# Side-chain swaps in a minibinder against 4-carboxymuconolactone decarboxylase

The starting design is a 63-residue minibinder whose two helices lie against a largely helical surface of 4-carboxymuconolactone decarboxylase from Sphingomonadaceae. All structures and binding outcomes described here come from computer prediction, not from experiment.

Target: MGEKRDQAMQLLQKMLAPEISAQLAKGPSGPKFAGDLGEMSMNNIFEPLWTNETLDPRTRSLVTVAILIALRATEELEIHFPAAIRNGATLDELEQVIYQASGYAGFPAAHSARQVAIAALERAGMLG

Starting design: PPFPSPSMTLYELFWLIQFFVDLLRDLKQNGGSPEEIELVRDILHAVGEEFWAQMEERRKEKQ

Modelled complex:
Amino acid sequence: MGEKRDQAMQLLQKMLAPEISAQLAKGPSGPKFAGDLGEMSMNNIFEPLWTNETLDPRTRSLVTVAILIALRATEELEIHFPAAIRNGATLDELEQVIYQASGYAGFPAAHSARQVAIAALERAGMLG
Amino acid sequence: PPFPSPSMTLYELFWLIQFFVDLLRDLKQNGGSPEEIELVRDILHAVGEEFWAQMEERRKEKQ
Repeated sequence: MGEKRDQAMQLLQKMLAPEISAQLAKGPSGPKFAGDLGEMSMNNIFEPLWTNETLDPRTRSLVTVAILIALRATEELEIHFPAAIRNGATLDELEQVIYQASGYAGFPAAHSARQVAIAALERAGMLG
Repeated sequence: PPFPSPSMTLYELFWLIQFFVDLLRDLKQNGGSPEEIELVRDILHAVGEEFWAQMEERRKEKQ
């Protein structure tokens, strides 16, 4: 993992436009417009909610995936499907969330979620 | 050195996630090559794994 990711990062820097590479090298200083969202997310969501076991991490992940499916937030789903497995969800549970979403968010959203889940979970080694 | 570094803070890891999610979205919408897209996905996976591992440890420390 470490060596492959280091090689990927070196290749990414060679392939990215110089502007993007320079922005990456600066780290978390980016443009000031709406720039507080990162800190707000950490302070308002990850620290207070993802550490609060009134809903356990598995349940929080299932809820989050369902919301992201409905929003069609496919790039965020690439992170959150493997995160759900790490947080204790099963593949069968995630399959059922996709089916549930087909009825409440629509079949196109559910089909997109299925495609994202397959790719992201295979990449993570979580689809047997 | 390995990437992402285990010494990165949760805030730094989250910033990287947001940066690469936005980059992935941009590449998909604006004709990024399959190689660029797959590279960004590999990076997102690695950063995401470290972020959620640290979130798990943070949760345990609060118990």

On the binder's first helix, F14 rests against target G38, S41, M42 and F46, while R25 and K28 form salt bridges to target E75. On the second, L39 and I43 meet target L12, W52 lies against target F46 and W50, and several charged residues pair with opposite charges. Each round makes two swaps in the current lead, initially this design. Residues belong to the binder unless labelled as the target's.

## Round 1: F19E and R59K

With F19E and R59K, predicted binding is reduced. In the first helix, F19 only grazes target Q23, whereas E19 forms a salt bridge with target K32. In the second, K59 keeps arginine's contact with target P57 but loses target T51. The whole binder also shifts, making the cause hard to locate.

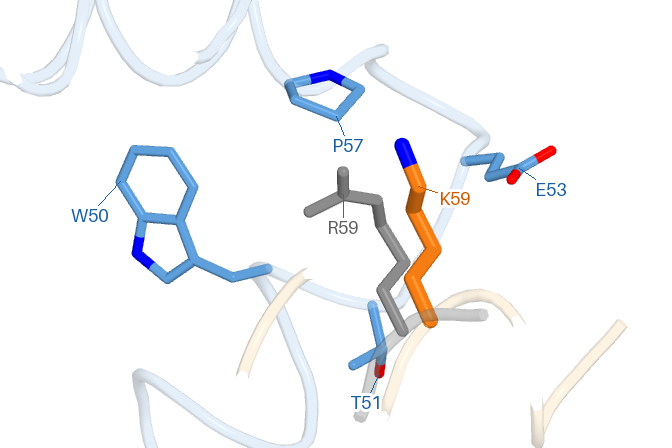
R59K near target T51, E53 and P57, with the old side chain gray, the new one orange and target residues blue. Dashes in these pictures mark polar contacts in a single prediction; a bond that most other predictions lack is treated as absent in the text.

## Round 2: F19S and Q63M

The pair F19S and Q63M underperforms in silico. S19 makes no lasting target contact, and M63, at the binder's tip, lies against target E53 as glutamine did. Both replacements of F19 accompany setbacks, so its ring may matter more than its light contact suggests.

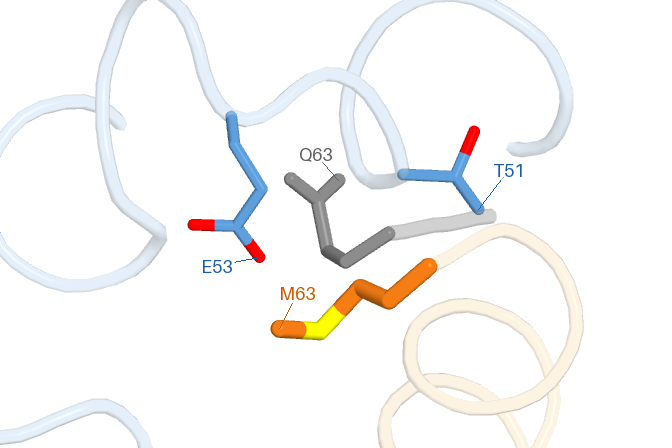
Q63M beside target T51 and E53.

## Round 3: L39A and R41K

Together, L39A and R41K are predicted to improve binding, and this design becomes the current lead. Both sit in the second helix. A39 still touches target A8 and L12, while K41, like arginine, pairs with target E78 close to the positive target R123. Elsewhere, F3 gains a backbone hydrogen bond to target R5, and L23 reaches target L16. Smaller side chains may let the binder settle more comfortably.

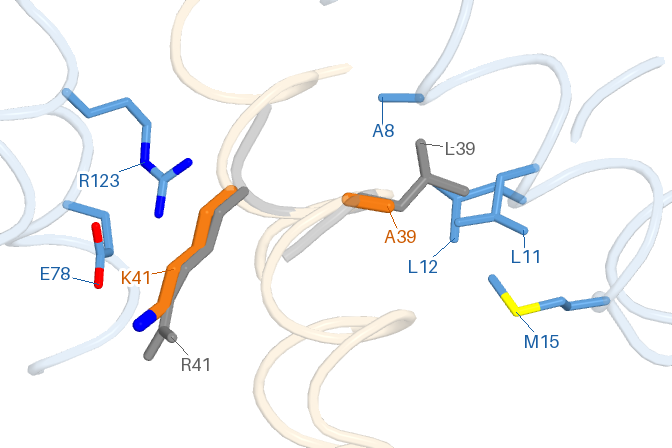
L39A and R41K with target A8, L12, E78 and R123.

## Round 4: V21I and K41R

Predicted binding is essentially unchanged by V21I and K41R, so neither is kept. In the first helix, I21 retains valine's contact with target E76 but loses target E75. R41 has the same partners as lysine. Its apparent equivalence hints that L39A mattered more in round 3, though no variant tests that swap alone.

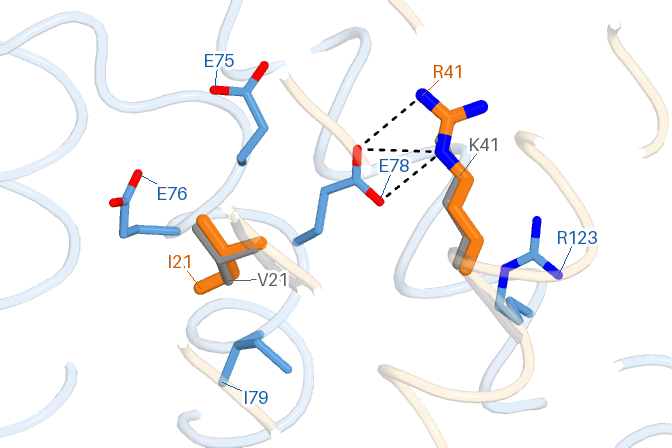
V21I and K41R near target E75, E76, E78 and R123.

## Round 5: D42E and K62S

D42E with K62S is predicted to be neutral, and the current lead stands. The longer E42 keeps the salt bridge to target R123 and reaches target A8, but gives up the bridge to target K4. Near the second helix's end, S62 replaces lysine's packing against target T51 with a hydrogen bond to that residue's backbone. These trades may roughly cancel.

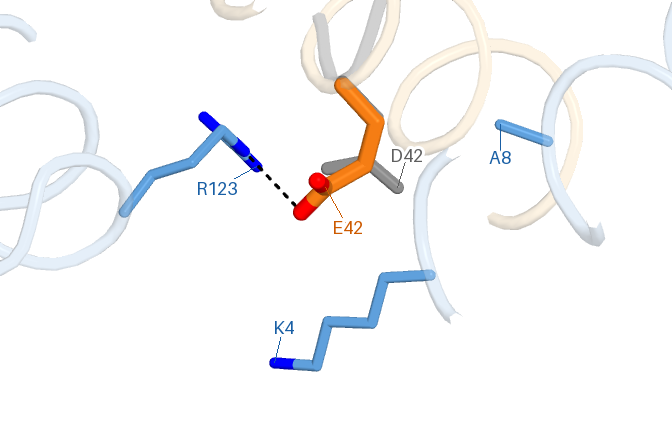
D42E among target K4, A8 and R123.

## Round 6: K41D and R59M

Predicted binding is weaker after K41D and R59M. Reversing the charge at 41 creates a salt bridge to target R123 but places an acid beside target E78. M59 keeps contact with target T51 and P57 and adds target W50, yet cannot replace arginine's bridge to target E53. Either lost pairing with a glutamate could be responsible.

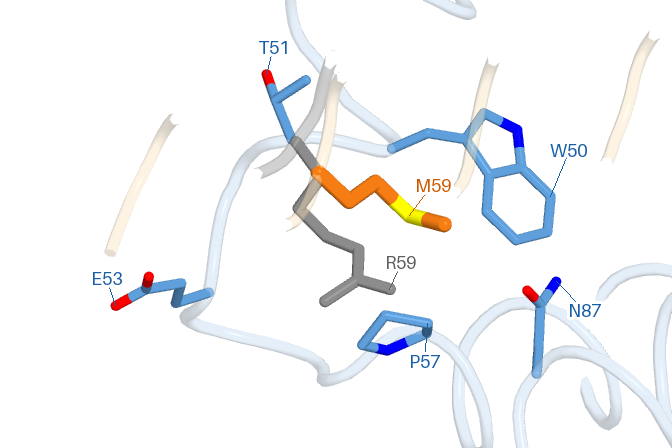
R59M with target W50, T51, E53 and P57.

## Round 7: D26Q and I43V

The design carrying D26Q and I43V outperforms the current lead in silico and replaces it. In the first helix, D26 has no persistent partner, while the uncharged Q26 brushes target I20. V43, one carbon smaller than isoleucine, keeps its packing against target A8 and M9. The contacts offer no clear explanation for the gain.

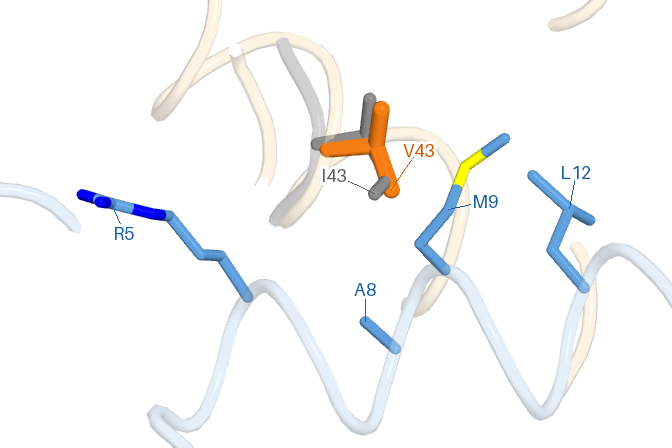
I43V against target A8, M9 and L12.

## Round 8: K41E and Q63R

Combining K41E with Q63R is predicted to impair binding. Like aspartate, E41 bridges to target R123 while facing the like charge of target E78. R63 exchanges glutamine's hydrogen bond to target E53 for a salt bridge. K28 also loses its hold on target T74 and E75, suggesting a disturbance along this acidic patch.

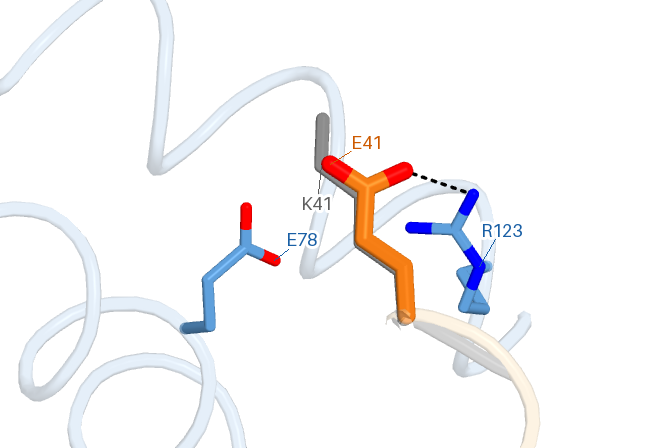
K41E with target E78 and R123.

## Round 9: V21I and V40T

V21I and V40T leave predicted binding about the same and are not carried forward. I21 touches target E75 and E76 just as valine does. In the second helix, T40 barely reaches target L12, which V40 packs against. Threonine has valine's branched shape, which may make its added polarity tolerable.

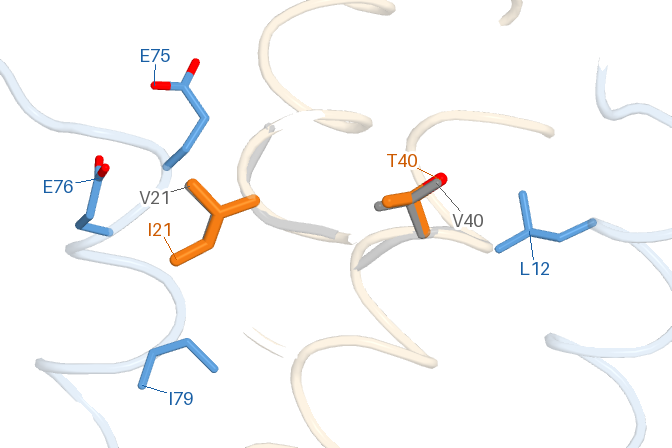
V21I and V40T near target L12, E75 and E76.

## Round 10: F51R and K62Q

With F51R and K62Q, predicted binding is much weaker. In the second helix, F51 packs against target F46; R51 leaves that ring and only skims target I79 and H80. W52 also loses target F46 and H80. Q62 still touches target T51 but forfeits lysine's hydrogen bonds and its salt bridge to target E47. Since serine was tolerated at 62 in an earlier lead, a charge disrupting the aromatic cluster is the likelier cause.

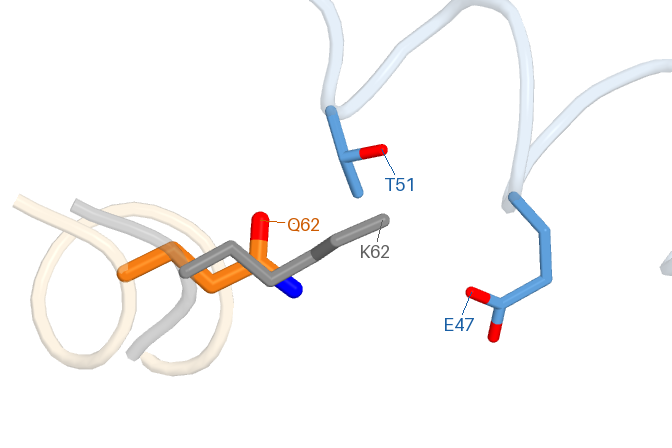
K62Q beside target E47 and T51.

## Round 11: L23V and F51N

L23V plus F51N is predicted to be deleterious. In the first helix, the shorter V23 scarcely reaches target L16 and I20, both leucine's packing partners. N51 still touches target F46, but offers a small polar amide in place of a ring. Both swaps plausibly reduce the burial of hydrophobic surface.

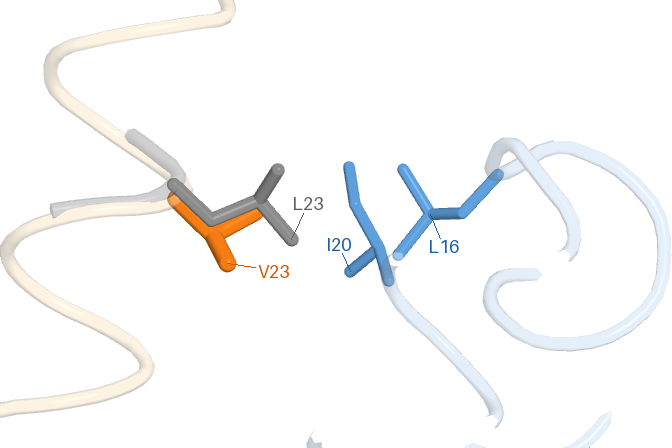
L23V facing target L16 and I20.

## Round 12: V43A and Q63K

Predicted binding is reduced by V43A and Q63K. A43 loses valine's packing against target M9 and only grazes target A8 and L12, while K63 forms a salt bridge to target E53. F3 and P4 also lose their contacts with target R5. Although shortening isoleucine to valine accompanied a gain, alanine may be too small to fill this space.

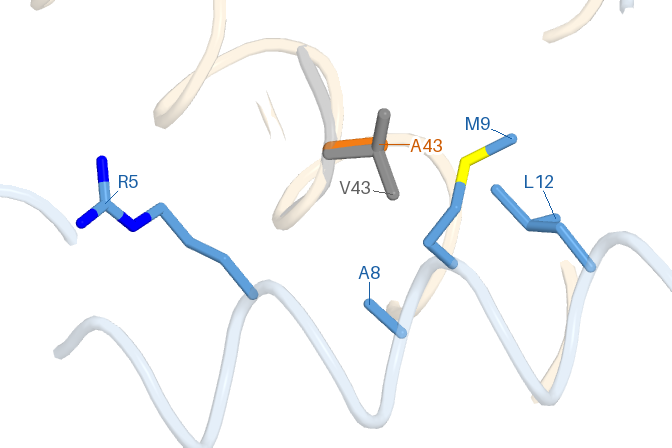
V43A with target A8, M9 and L12.

## Round 13: K41E and E56T

The K41E and E56T variant underperforms in silico. E41 again trades attraction to target E78 for attraction to target R123, and K28 again leaves target T74 and E75, this time pairing with target E78. Farther along the second helix, T56 gives up glutamate's bridge to target R86 and just brushes target N87. Three setbacks with an acid at 41 suggest that complementing target E78 is the better use of this position.

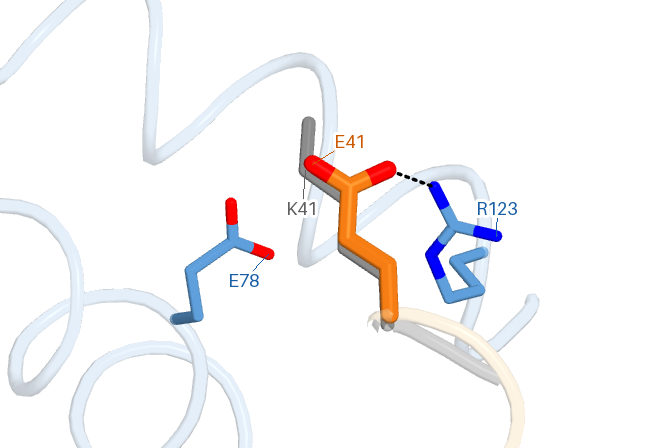
K41E with target E78 and R123.

## Round 14: W15F and A53S

W15F and A53S are predicted to impair binding. In the first helix, W15 spans target L24, G27 and P28, but the smaller F15 misses target L24. In the second, S53 hydrogen-bonds to target R86, which alanine hardly touches. The new bond may not repay the lost packing.

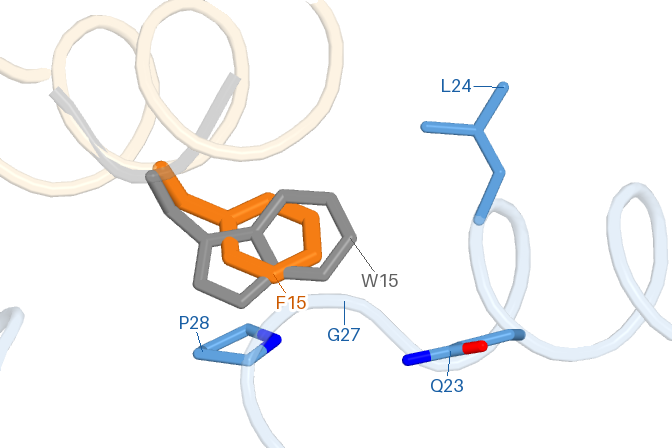
W15F near target L24, G27 and P28.

## Round 15: F20E and K28L

After F20E and K28L, both in the first helix, predicted binding is weaker. F20 packs against target M9 and L24, nonpolar residues that the charged E20 barely meets. L28 can make neither lysine's hydrogen bond to target T74 nor its salt bridge to target E75. Each swap appears mismatched to its surroundings.

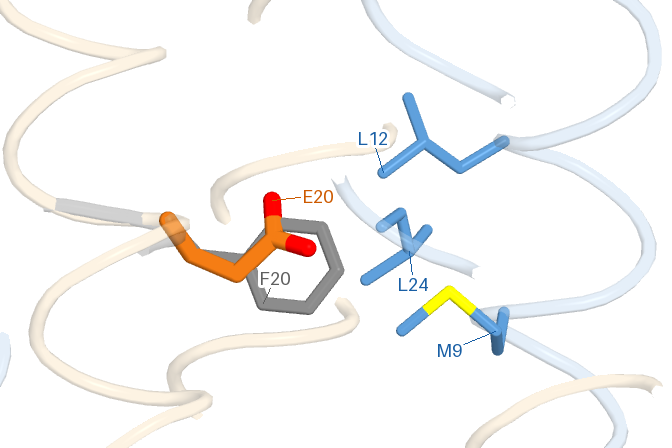
F20E with target M9, L12 and L24.

## Round 16: E38W and Q63Y

Predicted binding is sharply reduced with E38W and Q63Y. In the second helix, W38 abandons glutamate's salt bridge to target R123 and lies against target A8, while H45 loses target R123 too. Y63 stays against target E53 but moves its hydrogen bond to the backbone of target T51. The loosened hold on target R123 is a plausible cause, although every swap at 63 has also accompanied a decline.

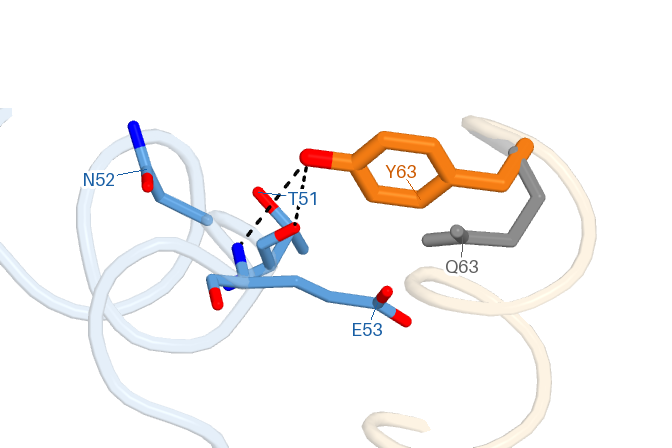
Q63Y beside target T51, N52 and E53.

## Round 17: E36F and E56P

E36F with E56P, both in the second helix, is predicted to be deleterious. F36 extends glutamate's contact with target M15 to target L12 and L16. P56 loses the bridge to target R86, as threonine did, and lacks the backbone NH needed for helical hydrogen bonding. Those costs may outweigh the added packing.

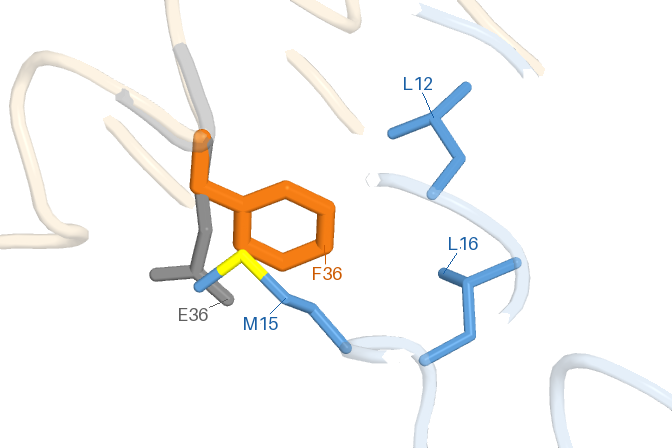
E36F against target L12, M15 and L16.

## Round 18: F14M and H45F

F14M and H45F leave predicted binding effectively unchanged and are not kept. M14 retains phenylalanine's contacts with target G38, M42 and F46, losing only target S41. In the second helix, F45 keeps histidine's contact with target A124 and exchanges target R123 for target P82. A flexible hydrophobic chain seems able to stand in for the ring at 14.

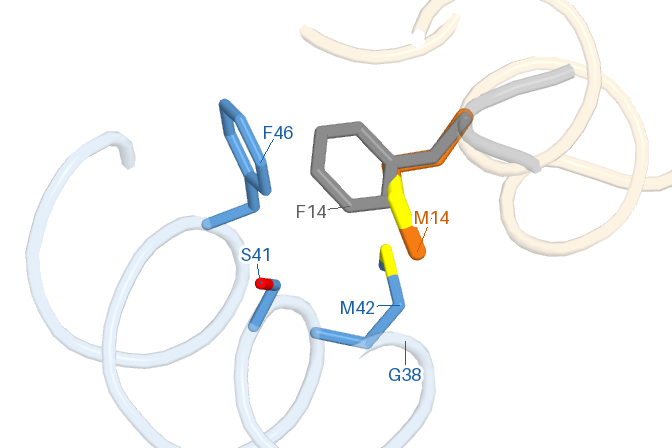
F14M among target G38, S41, M42 and F46.

## The final design

The best design comes from round 7 and carries D26Q, L39A, R41K and I43V. Its predicted binding is stronger than the starting design's, and its interface is modelled with confidence.

Final design: PPFPSPSMTLYELFWLIQFFVDLLRQLKQNGGSPEEIEAVKDVLHAVGEEFWAQMEERRKEKQ

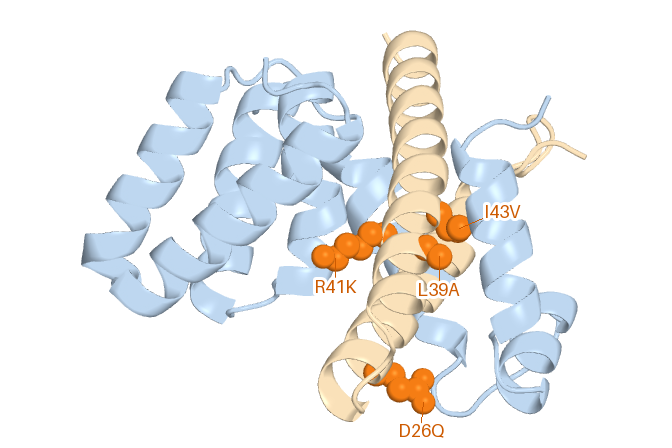
The final complex, with the target pale blue, the binder pale orange and side chains that differ from the start as orange spheres.

## What this target wants from a binder

Because swaps came in pairs, preferences at single positions remain inferences. The predictions favor hydrophobic coverage of two regions. Around target M42 and F46, they support aromatic F51 and W52, with phenylalanine or methionine at 14. Across the target's stretch from A8 to P28, they support large nonpolar residues at 15, 19, 20 and 23, with compact alanine at 39 and valine at 43.

Around this packing, the predictions favor complementary charges: lysine at 28 for target E75, lysine or arginine at 41 for target E78, arginine at 59 for target E53, acids at 38 and 42 for target R123, and glutamate at 56 for target R86. Glutamine is the best-supported choice at 26 and 63.

They disfavor an acid at 41, polar replacements at 19, 20 or 51, smaller residues at 15 or 23, alanine at 43, tryptophan at 38 and proline at 56. A new salt bridge or hydrogen bond is not enough to improve predicted binding when existing packing or charge pairing is sacrificed alongside it.